# Nanobody variants against the putative isochorismatase YaaI

The target was the putative isochorismatase family protein YaaI from Bacillaceae.

Target sequence: MNSSCDKKNPKPALLMVDLINSFSFKHGCVLAEKTEKMIPNINLLRDLFIKREFPIIYVNDHYKLNNPSADKVLKHCTNPLSYNIIQEIKPKRHELCIFKPNYSGFYQTELDHELKKHEVTHLIILGVAGNRCVLFTANDAFMRDYNLIIPYDAISSITDYDENVAVYMMKDILNAKLILSQEIEAVINELFQN

Starting nanobody, numbered sequentially along the chain: QWQLVESGGGLVQAGGSLRLSCTASGFTFSLMMVGWYRQTAGNEREWVAFIRKSGRIVYADSVKGRFTISRDNAKNTVYLQMNSLKPEDTAVYYCAALHDDGRPQSWGQGTPVTVSS

In silico complex, binder last:
């Protein structure tokens, strides 16, 4: 990967995919419960990135809302299924939110521009669904020469089968490094000393 | 046959308390996400409090700290204890059971609650 060698201040970014979610779809309550169980893993990584002052970016469907904003999407998505998740992971004032029309966080968004502006070389991608928006965002990141680190205990799909297939594809096809969330700090410290 | 029957509504002064009950027949509450919505005239129903399938409880911001939801699986009944009532709590309260997608599968008839100032 030649582009990472040219960066003056390379750093990782944390991409939080579709965590502001209404779960208003078939089997949505299953995904909501799986998402709720992984919140400690998500917040472990978020706290690490806050501490290290590395970029944290929400990449979230805009639900076809006019002039989408974090407040509008939060209001749209908050319901009995999502409430506890949203309370734990809603964006802080300093965290960047990018709203996407469909699947990939790179599709028709400023994500690639923002990542290059911050000299990002590695992406930690987490969220839902593993076999949909997460996978397709990871694919677009791979195609753009980003190195992928996948905290596979912070990714969920409705079924374990779909989740495992997505994680396998990210590892084998997209060359992602699969790491448990609690082990990621050590990897980050090795790769980004200082 | 699926039925939800609410009771316990009425007129109360601000600062007072009411306890709502909802009894299900034809299905088992412990297998569903169950709880309460309310509706004021001319507005959409809004969720108030729910017990999710996992047993976790969720409250809307407007009632958190004042309302308590509970259920008695043996009686197939869910309760809403409403304390420190405010005039803006005035609404028709509906019991609901939700599908896997979070949409209401069934509604009760509603029980009116009026909180006078």
């Amino acid at each position: 990967m030649n582009s990472s060698c040219d960066k003056k201040n390379p750093k990782p970014a944390l991409l939080m995919v579709d965590l502001i979610n209404s779960f208003s779809f078939k089997h949505g309550c299953v995904l909501a419960e799986k998402t709720e169980k992984m919140i400690p893993n998500i917040n472990l990584l978020r706290d690490l990135f806050i501490k290290r002052e590395f970029p944290i970016i929400y990449v979230n469907d805009h639900y076809k809302l006019n002039n989408p904003s974090a407040d509008k999407v939060l209001k749209h998505c908050t319901n009995p299924l999502s409430y506890n998740i949203i309370q734990e992971i809603k964006p802080k004032r300093h965290e960047l939110c990018i709203f996407k029309p469909n699947y990939s966080g790179f599709y028709q968004t400023e994500l690639d521009h923002e990542l290059k502006k911050h000299e990002v070389t590695h992406l930690i991608i987490l969220g839902v669904a593993g076999n949909r928006c997460v996978l397709f965002t990871a694919n677009d990141a791979f195609m753009r020469d980003y190195n992928l680190i996948i905290p596979y205990d912070a990714i969920s799909s409705i079924t374990d089968y779909d989740e495992n297939v997505a994680v396998y594809m990210m590892k084998d096809i997209l060359n992602a490094k699969l790491i448990l969330s609690q082990e990621i700090e050590a990897v980050i410290n090795e790769l980004f000393q200082n | 046959q699926w039925q939800l029957v609410e009771s316990g509504g009425g007129l109360v002064q601000a600062g007072g308390s009411l306890r709502l009950s909802c009894t299900a027949s034809g299905f088992t509450f412990s297998l569903m996400m169950v709880g309460w919505y309310r509706q004021t005239a001319g507005n959409e129903r809004e969720w108030v409090a729910f017990i999710r399938k996992s047993g976790r409880i969720v409250y809307a911001d407007s009632v958190k700290g004042r309302f308590t939801i509970s259920r008695d699986n043996a009686k197939n009944t869910v309760y809403l204890q409403m304390n420190s009532l405010k005039p803006e709590d005035t609404a028709v309260y509906y019991c609901a059971a939700l599908h896997d997608d979070g949409r209401p599968q069934s509604w009760g008839q509603g029980t009116p609650v009026t909180v006078s100032s």

All structures and changes in binding described here were computational predictions, and none was measured experimentally.

## 1. p.Asp100Tyr

The CDR3 swap p.Asp100Tyr was predicted to diminish binding sharply relative to the starting design. Asp100 had rested against target Cys29 and formed backbone-to-backbone hydrogen bonds with Gly28 and Cys29. With tyrosine, the nanobody could not be placed reliably, perhaps because a bulky ring prevented the main chains from approaching so closely.

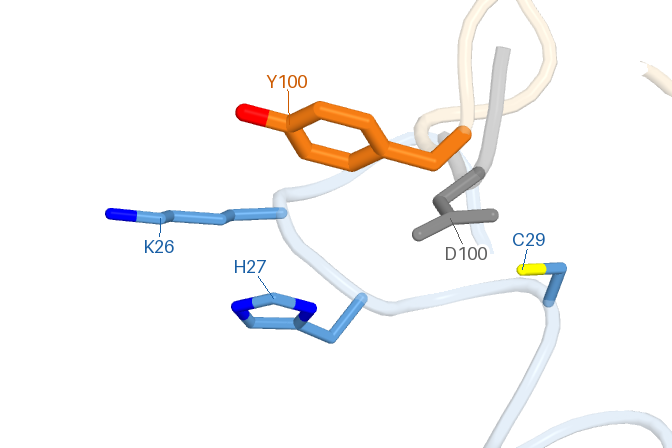
The p.Asp100Tyr swap, with the old side chain in gray, the new one in orange and target Lys26, His27 and Cys29 in blue. Here and below, any dashes link polar atoms that lie close in one sampled model; only those that persist from model to model count as bonds in the text.

## 2. p.Val58Glu

In CDR2, p.Val58Glu had a strongly negative predicted effect. Val58 had lain against target Pro80 and Tyr83, and the mutant gave no dependable binding geometry. Burying a carboxylate against these largely nonpolar rings was probably costly.

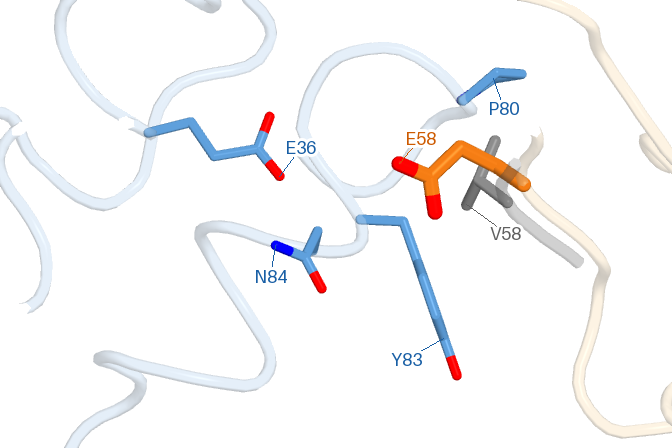
The p.Val58Glu swap with target Glu36, Pro80, Tyr83 and Asn84.

## 3. p.Val58Met

Predicted affinity decreased steeply with p.Val58Met. Valine's contacts with target Pro80 and Tyr83 gave way to an uncertain complex. Hydrophobicity alone seemed insufficient, suggesting that valine's short, branched shape mattered.

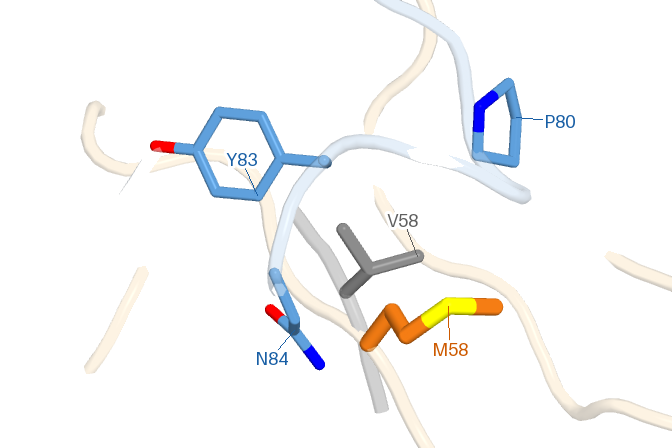
The p.Val58Met swap with target Pro80, Tyr83 and Asn84.

## 4. p.Arg56Lys

The CDR2 swap p.Arg56Lys was predicted to boost binding, and this mutant replaced the starting design as the running best. Both arginine and lysine leaned on target Glu36 and formed a salt bridge with it, so their contacts did not explain the gain.

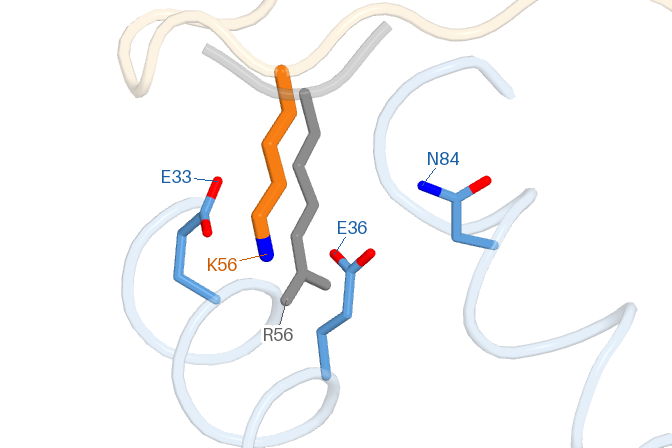
The p.Arg56Lys swap with target Glu33, Glu36 and Asn84.

## 5. p.Lys56Val

Predicted affinity hardly moved with p.Lys56Val, and the running best kept lysine. Valine gave up the packing and salt bridge with target Glu36 and only grazed Asn84. A positive charge at this position therefore appeared dispensable.

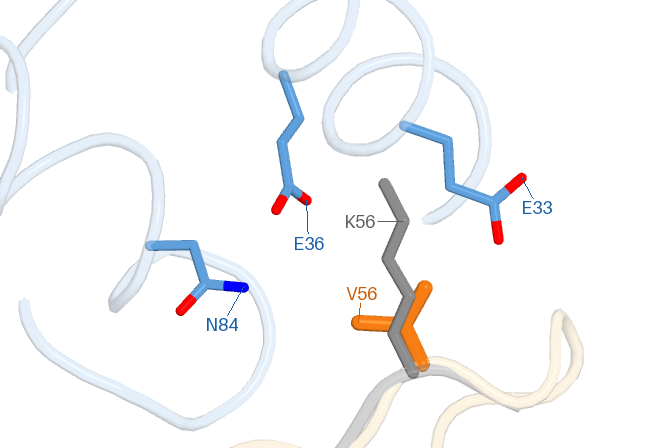
The p.Lys56Val swap with target Glu33, Glu36 and Asn84.

## 6. p.Asp100Tyr

On the Lys56 background, p.Asp100Tyr was again predicted to be very harmful. Asp100 had touched target Cys29 and shared a main-chain hydrogen bond with it, whereas the mutant had no credible placement. The gain in CDR2 evidently could not offset a ring at this CDR3 position.

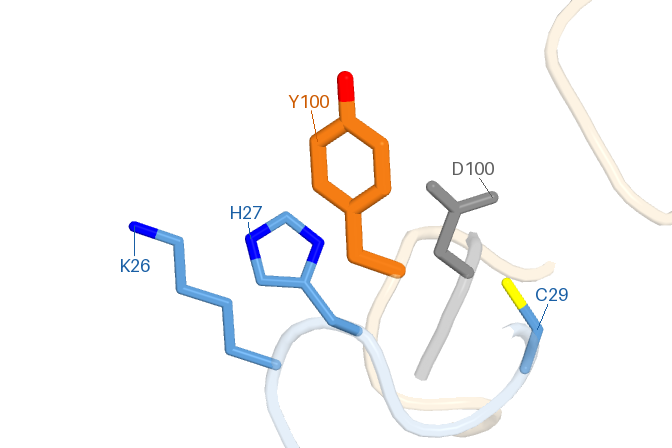
The p.Asp100Tyr swap with target Lys26, His27 and Cys29.

## 7. p.Phe50Leu

The predicted effect of p.Phe50Leu in CDR2 was negative. Leucine met target Pro80, as phenylalanine had. Elsewhere, binder Met33 gained contact with target Cys29, binder Val58 with target Tyr83, and binder Asp100 added a backbone hydrogen bond to target Gly28. These additions left the decline unexplained and showed that more contacts need not mean a better design.

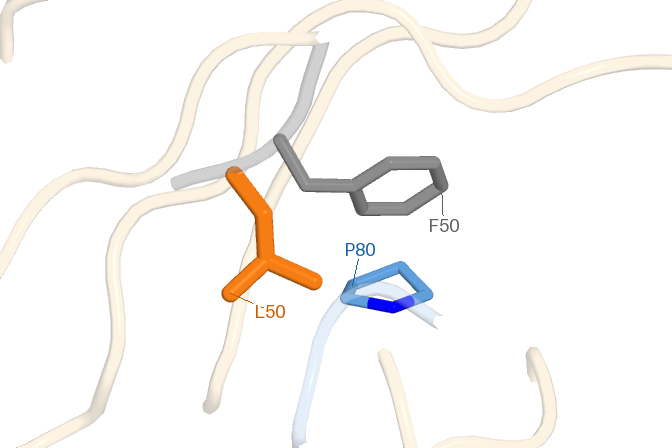
The p.Phe50Leu swap with target Pro80.

## 8. p.Asp100Ser

The swap p.Asp100Ser was predicted to diminish binding. Serine preserved the backbone hydrogen bond to target Cys29 but lost aspartate's packing against that residue. The aspartate side chain thus seemed to contribute something of its own, and being small was not enough.

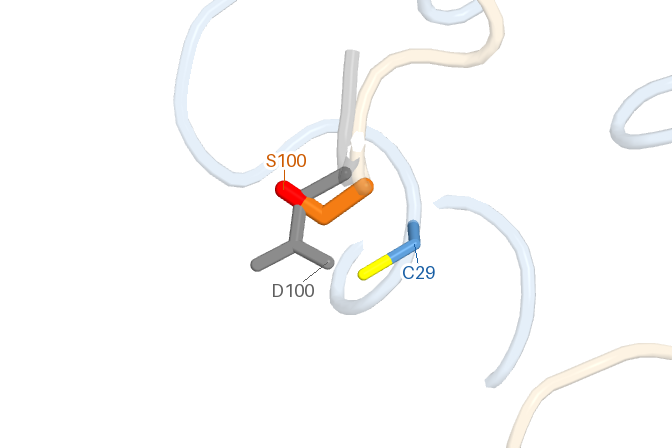
The p.Asp100Ser swap with target Cys29.

## 9. p.Ser54Tyr

With p.Ser54Tyr in CDR2, predicted affinity decreased. Ser54 had formed a hydrogen bond with target Glu33, while tyrosine merely lay against it. A short hydroxyl donor was probably a better partner for the carboxylate than an aromatic ring, which holds its hydroxyl much farther out.

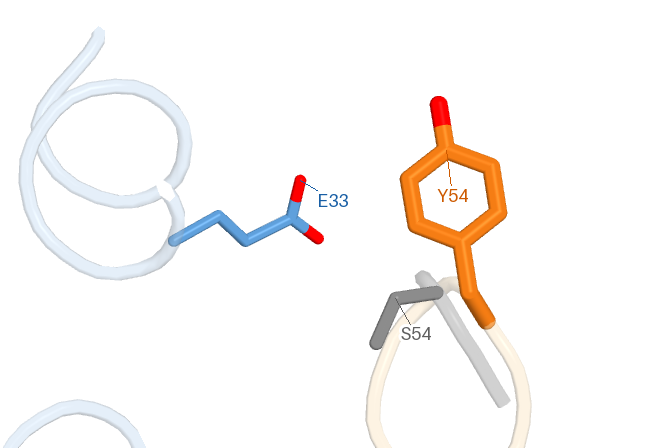
The p.Ser54Tyr swap with target Glu33.

## 10. p.Arg52Lys

The CDR2 swap p.Arg52Lys was predicted to be harmless, but offered no gain and was not kept. Arg52 had formed salt bridges with target Glu33 and Glu36, touched Leu81 and donated a hydrogen bond to its backbone. Lysine retained only the Glu36 bridge. Binder Met33 also gained contact with target Pro80, while binder Lys56 lost its packing against target Glu36. Arginine's wider network appeared replaceable.

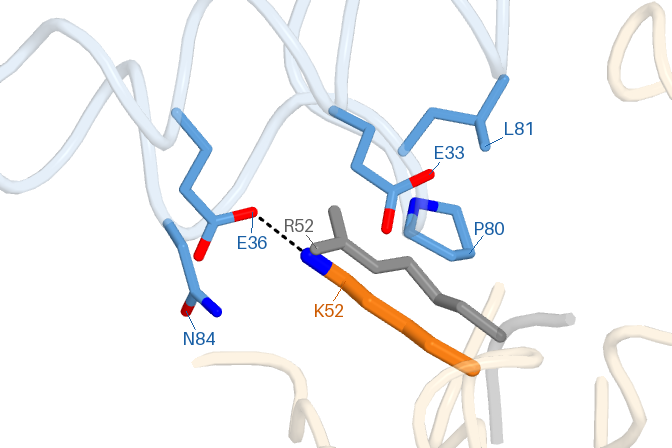
The p.Arg52Lys swap with target Glu33, Glu36, Pro80, Leu81 and Asn84.

## 11. p.Met33Trp

In CDR1, p.Met33Trp had a neutral predicted effect, so methionine stayed. Met33 had touched target Leu81, and the larger indole reached Cys29 and Pro80 as well. Binder Val58 gained contact with target Tyr83, and binder Asp100 gained packing and a hydrogen bond with target His27.

In exchange, binder Arg52 and Ser54 lost their respective hydrogen bonds to the target's Leu81 backbone and Glu33, and binder Lys56 stopped resting on target Glu36. The gains and losses may have cancelled out.

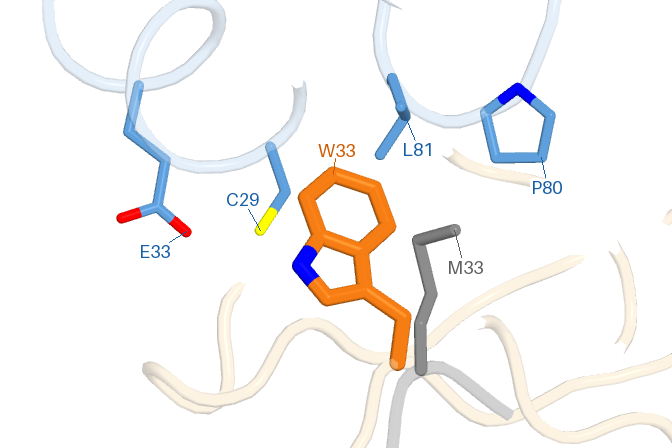
The p.Met33Trp swap with target Cys29, Glu33, Pro80 and Leu81.

## 12. p.Val58Leu

The swap p.Val58Leu was predicted to be harmful. Leucine maintained the contact with target Pro80, but binder Ser54 lost its hydrogen bond to target Glu33, and binder Asp61 its packing against target Tyr83. A longer side chain may have nudged the surfaces apart, which would also fit the glutamate and methionine mutants.

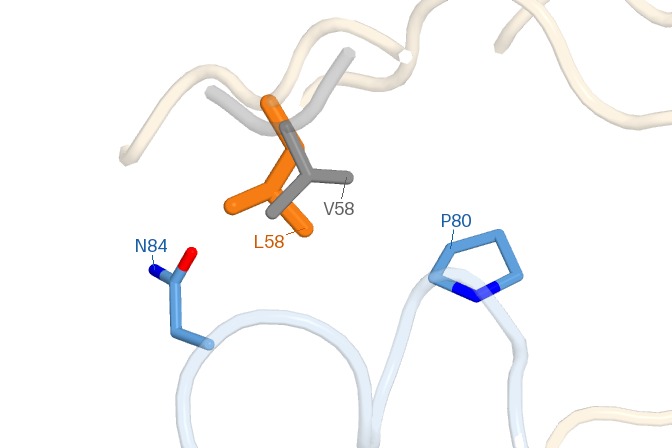
The p.Val58Leu swap with target Pro80 and Asn84.

## 13. p.Asp100Trp

Predicted affinity decreased greatly with p.Asp100Trp. Where aspartate had provided packing and a backbone hydrogen bond at target Cys29, tryptophan yielded no trustworthy complex. As with tyrosine, the likely problem was too little room for an aromatic side chain.

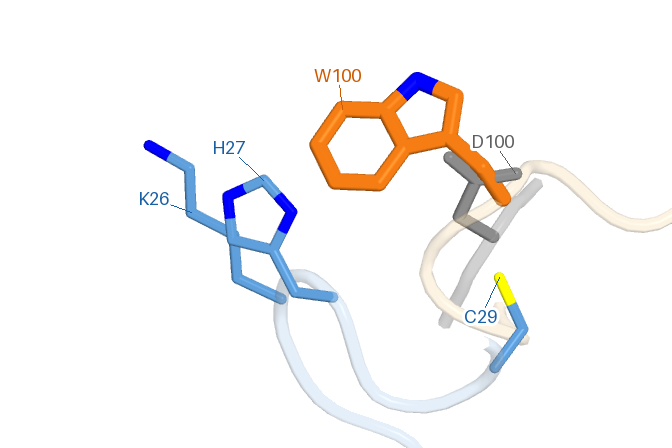
The p.Asp100Trp swap with target Lys26, His27 and Cys29.

## 14. p.Arg52His

The swap p.Arg52His left predicted binding about the same, and arginine remained in the running best. Histidine lost the salt bridges to target Glu33 and Glu36, still touched Leu81, and hydrogen-bonded to the backbone of Pro80 instead of Leu81. Binder Met33 gained contact with target Pro80, while binder Ser54 lost its bond to target Glu33 and binder Asp61 its packing against target Tyr83. Salt bridges from position 52 did not seem essential.

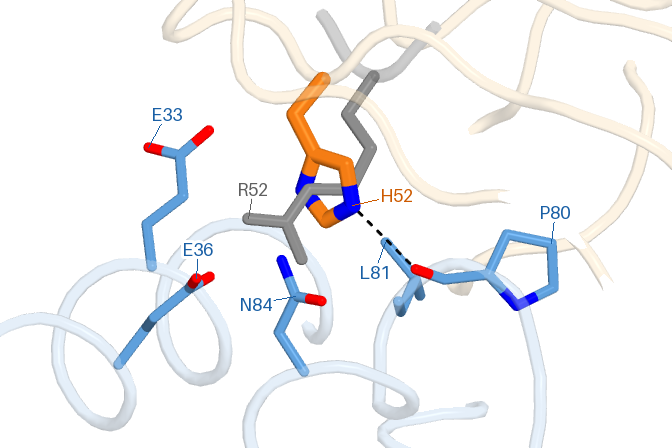
The p.Arg52His swap with target Glu33, Glu36, Pro80, Leu81 and Asn84.

## 15. p.Phe50Val

Predicted affinity increased greatly with p.Phe50Val, which joined Lys56 in the running best. Valine, like phenylalanine, sat against target Pro80. Binder Lys56 shifted its packing from target Glu36 to Glu33, and binder Arg52 lost its hydrogen bond to the target's Leu81 backbone.

These changes did not readily account for so large a gain, and neither did reduced size alone, since leucine had fared worse than phenylalanine. Valine's compact, beta-branched shape may have suited both the nanobody's strand and the proline ring opposite.

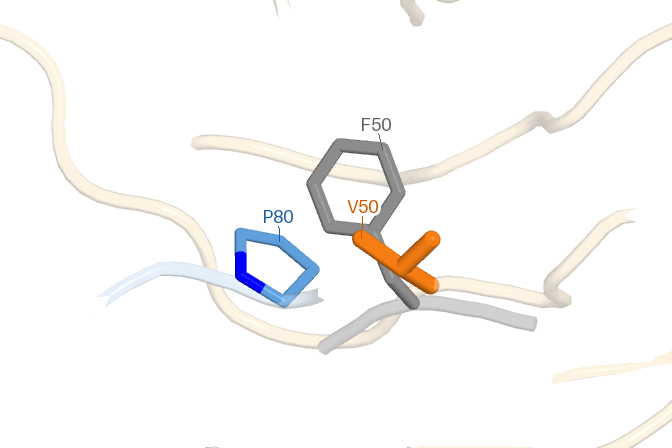
The p.Phe50Val swap with target Pro80.

## 16. p.Val50Tyr

The predicted effect of p.Val50Tyr was severely negative. Valine had fitted against target Pro80, but the mutant's position on the target could not be established. Restoring a large ring, now carrying a hydroxyl, probably crowded this contact.

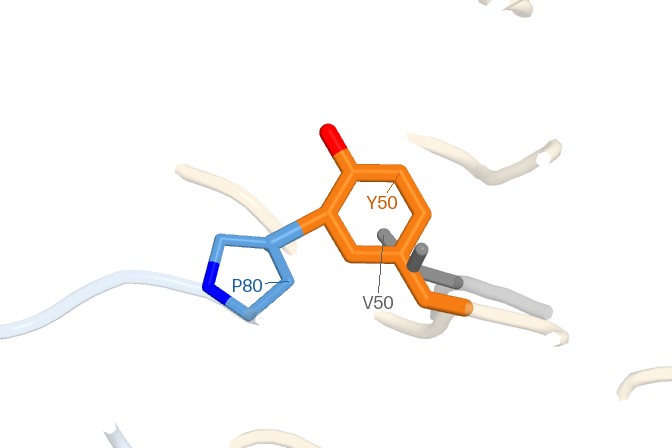
The p.Val50Tyr swap with target Pro80.

## 17. p.His99Gly

The CDR3 swap p.His99Gly was predicted to be helpful and was carried into the running best. Neither residue made a consistent contact with the target, and binder Lys56 lost its packing against target Glu33, so the contacts offered no explanation. Glycine's backbone freedom might have helped the neighboring Asp100 settle against the target.

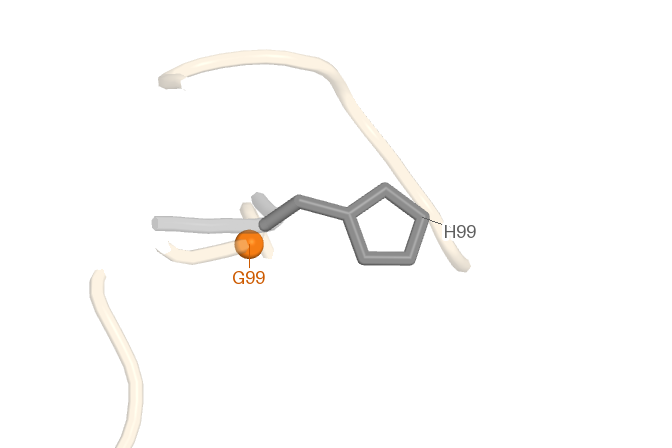
The p.His99Gly swap, with no target residue near enough to be drawn.

## The overall best and what the predictions favored

The best design combined p.Phe50Val, p.Arg56Lys and p.His99Gly. Its predicted binding was far better than that of the starting nanobody, and its interface was modelled with confidence.

Final sequence: QWQLVESGGGLVQAGGSLRLSCTASGFTFSLMMVGWYRQTAGNEREWVAVIRKSGKIVYADSVKGRFTISRDNAKNTVYLQMNSLKPEDTAVYYCAALGDDGRPQSWGQGTPVTVSS

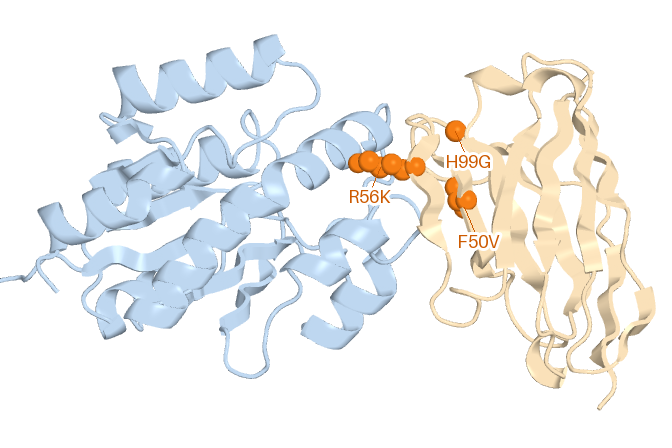
The final complex, with the target in pale blue, the nanobody in pale orange and the swapped residues Val50, Lys56 and Gly99 as orange spheres.

The predictions favored compact hydrophobic side chains against target Pro80, with valine the best residue tried at both binder positions 50 and 58. Around them, binder Trp47 covered target Asn79, Pro80 and Tyr83, and binder Asp61 and Lys64 hydrogen-bonded to Tyr83, although these framework residues were never varied. Binder Met33 met target Cys29 and Leu81, and tryptophan there had brought no advantage.

In CDR3, the preference was for glycine at 99 and aspartate at 100, which touched target His27 and paired its backbone with Gly28 and Cys29. Binder Asp101, against target Ser24 and Phe25, and binder Arg103, bonded to the Ser24 backbone, extended this patch but went untested.

Opposite target Glu33 and Glu36, the predictions favored a small hydrogen-bond donor at binder position 54. Binder Arg52 and Lys56 complemented these acids, though either position could give up its salt bridges at little predicted cost. The changes to avoid were aromatics or serine at 100, longer side chains at 58, leucine or aromatics at 50, and tyrosine at 54.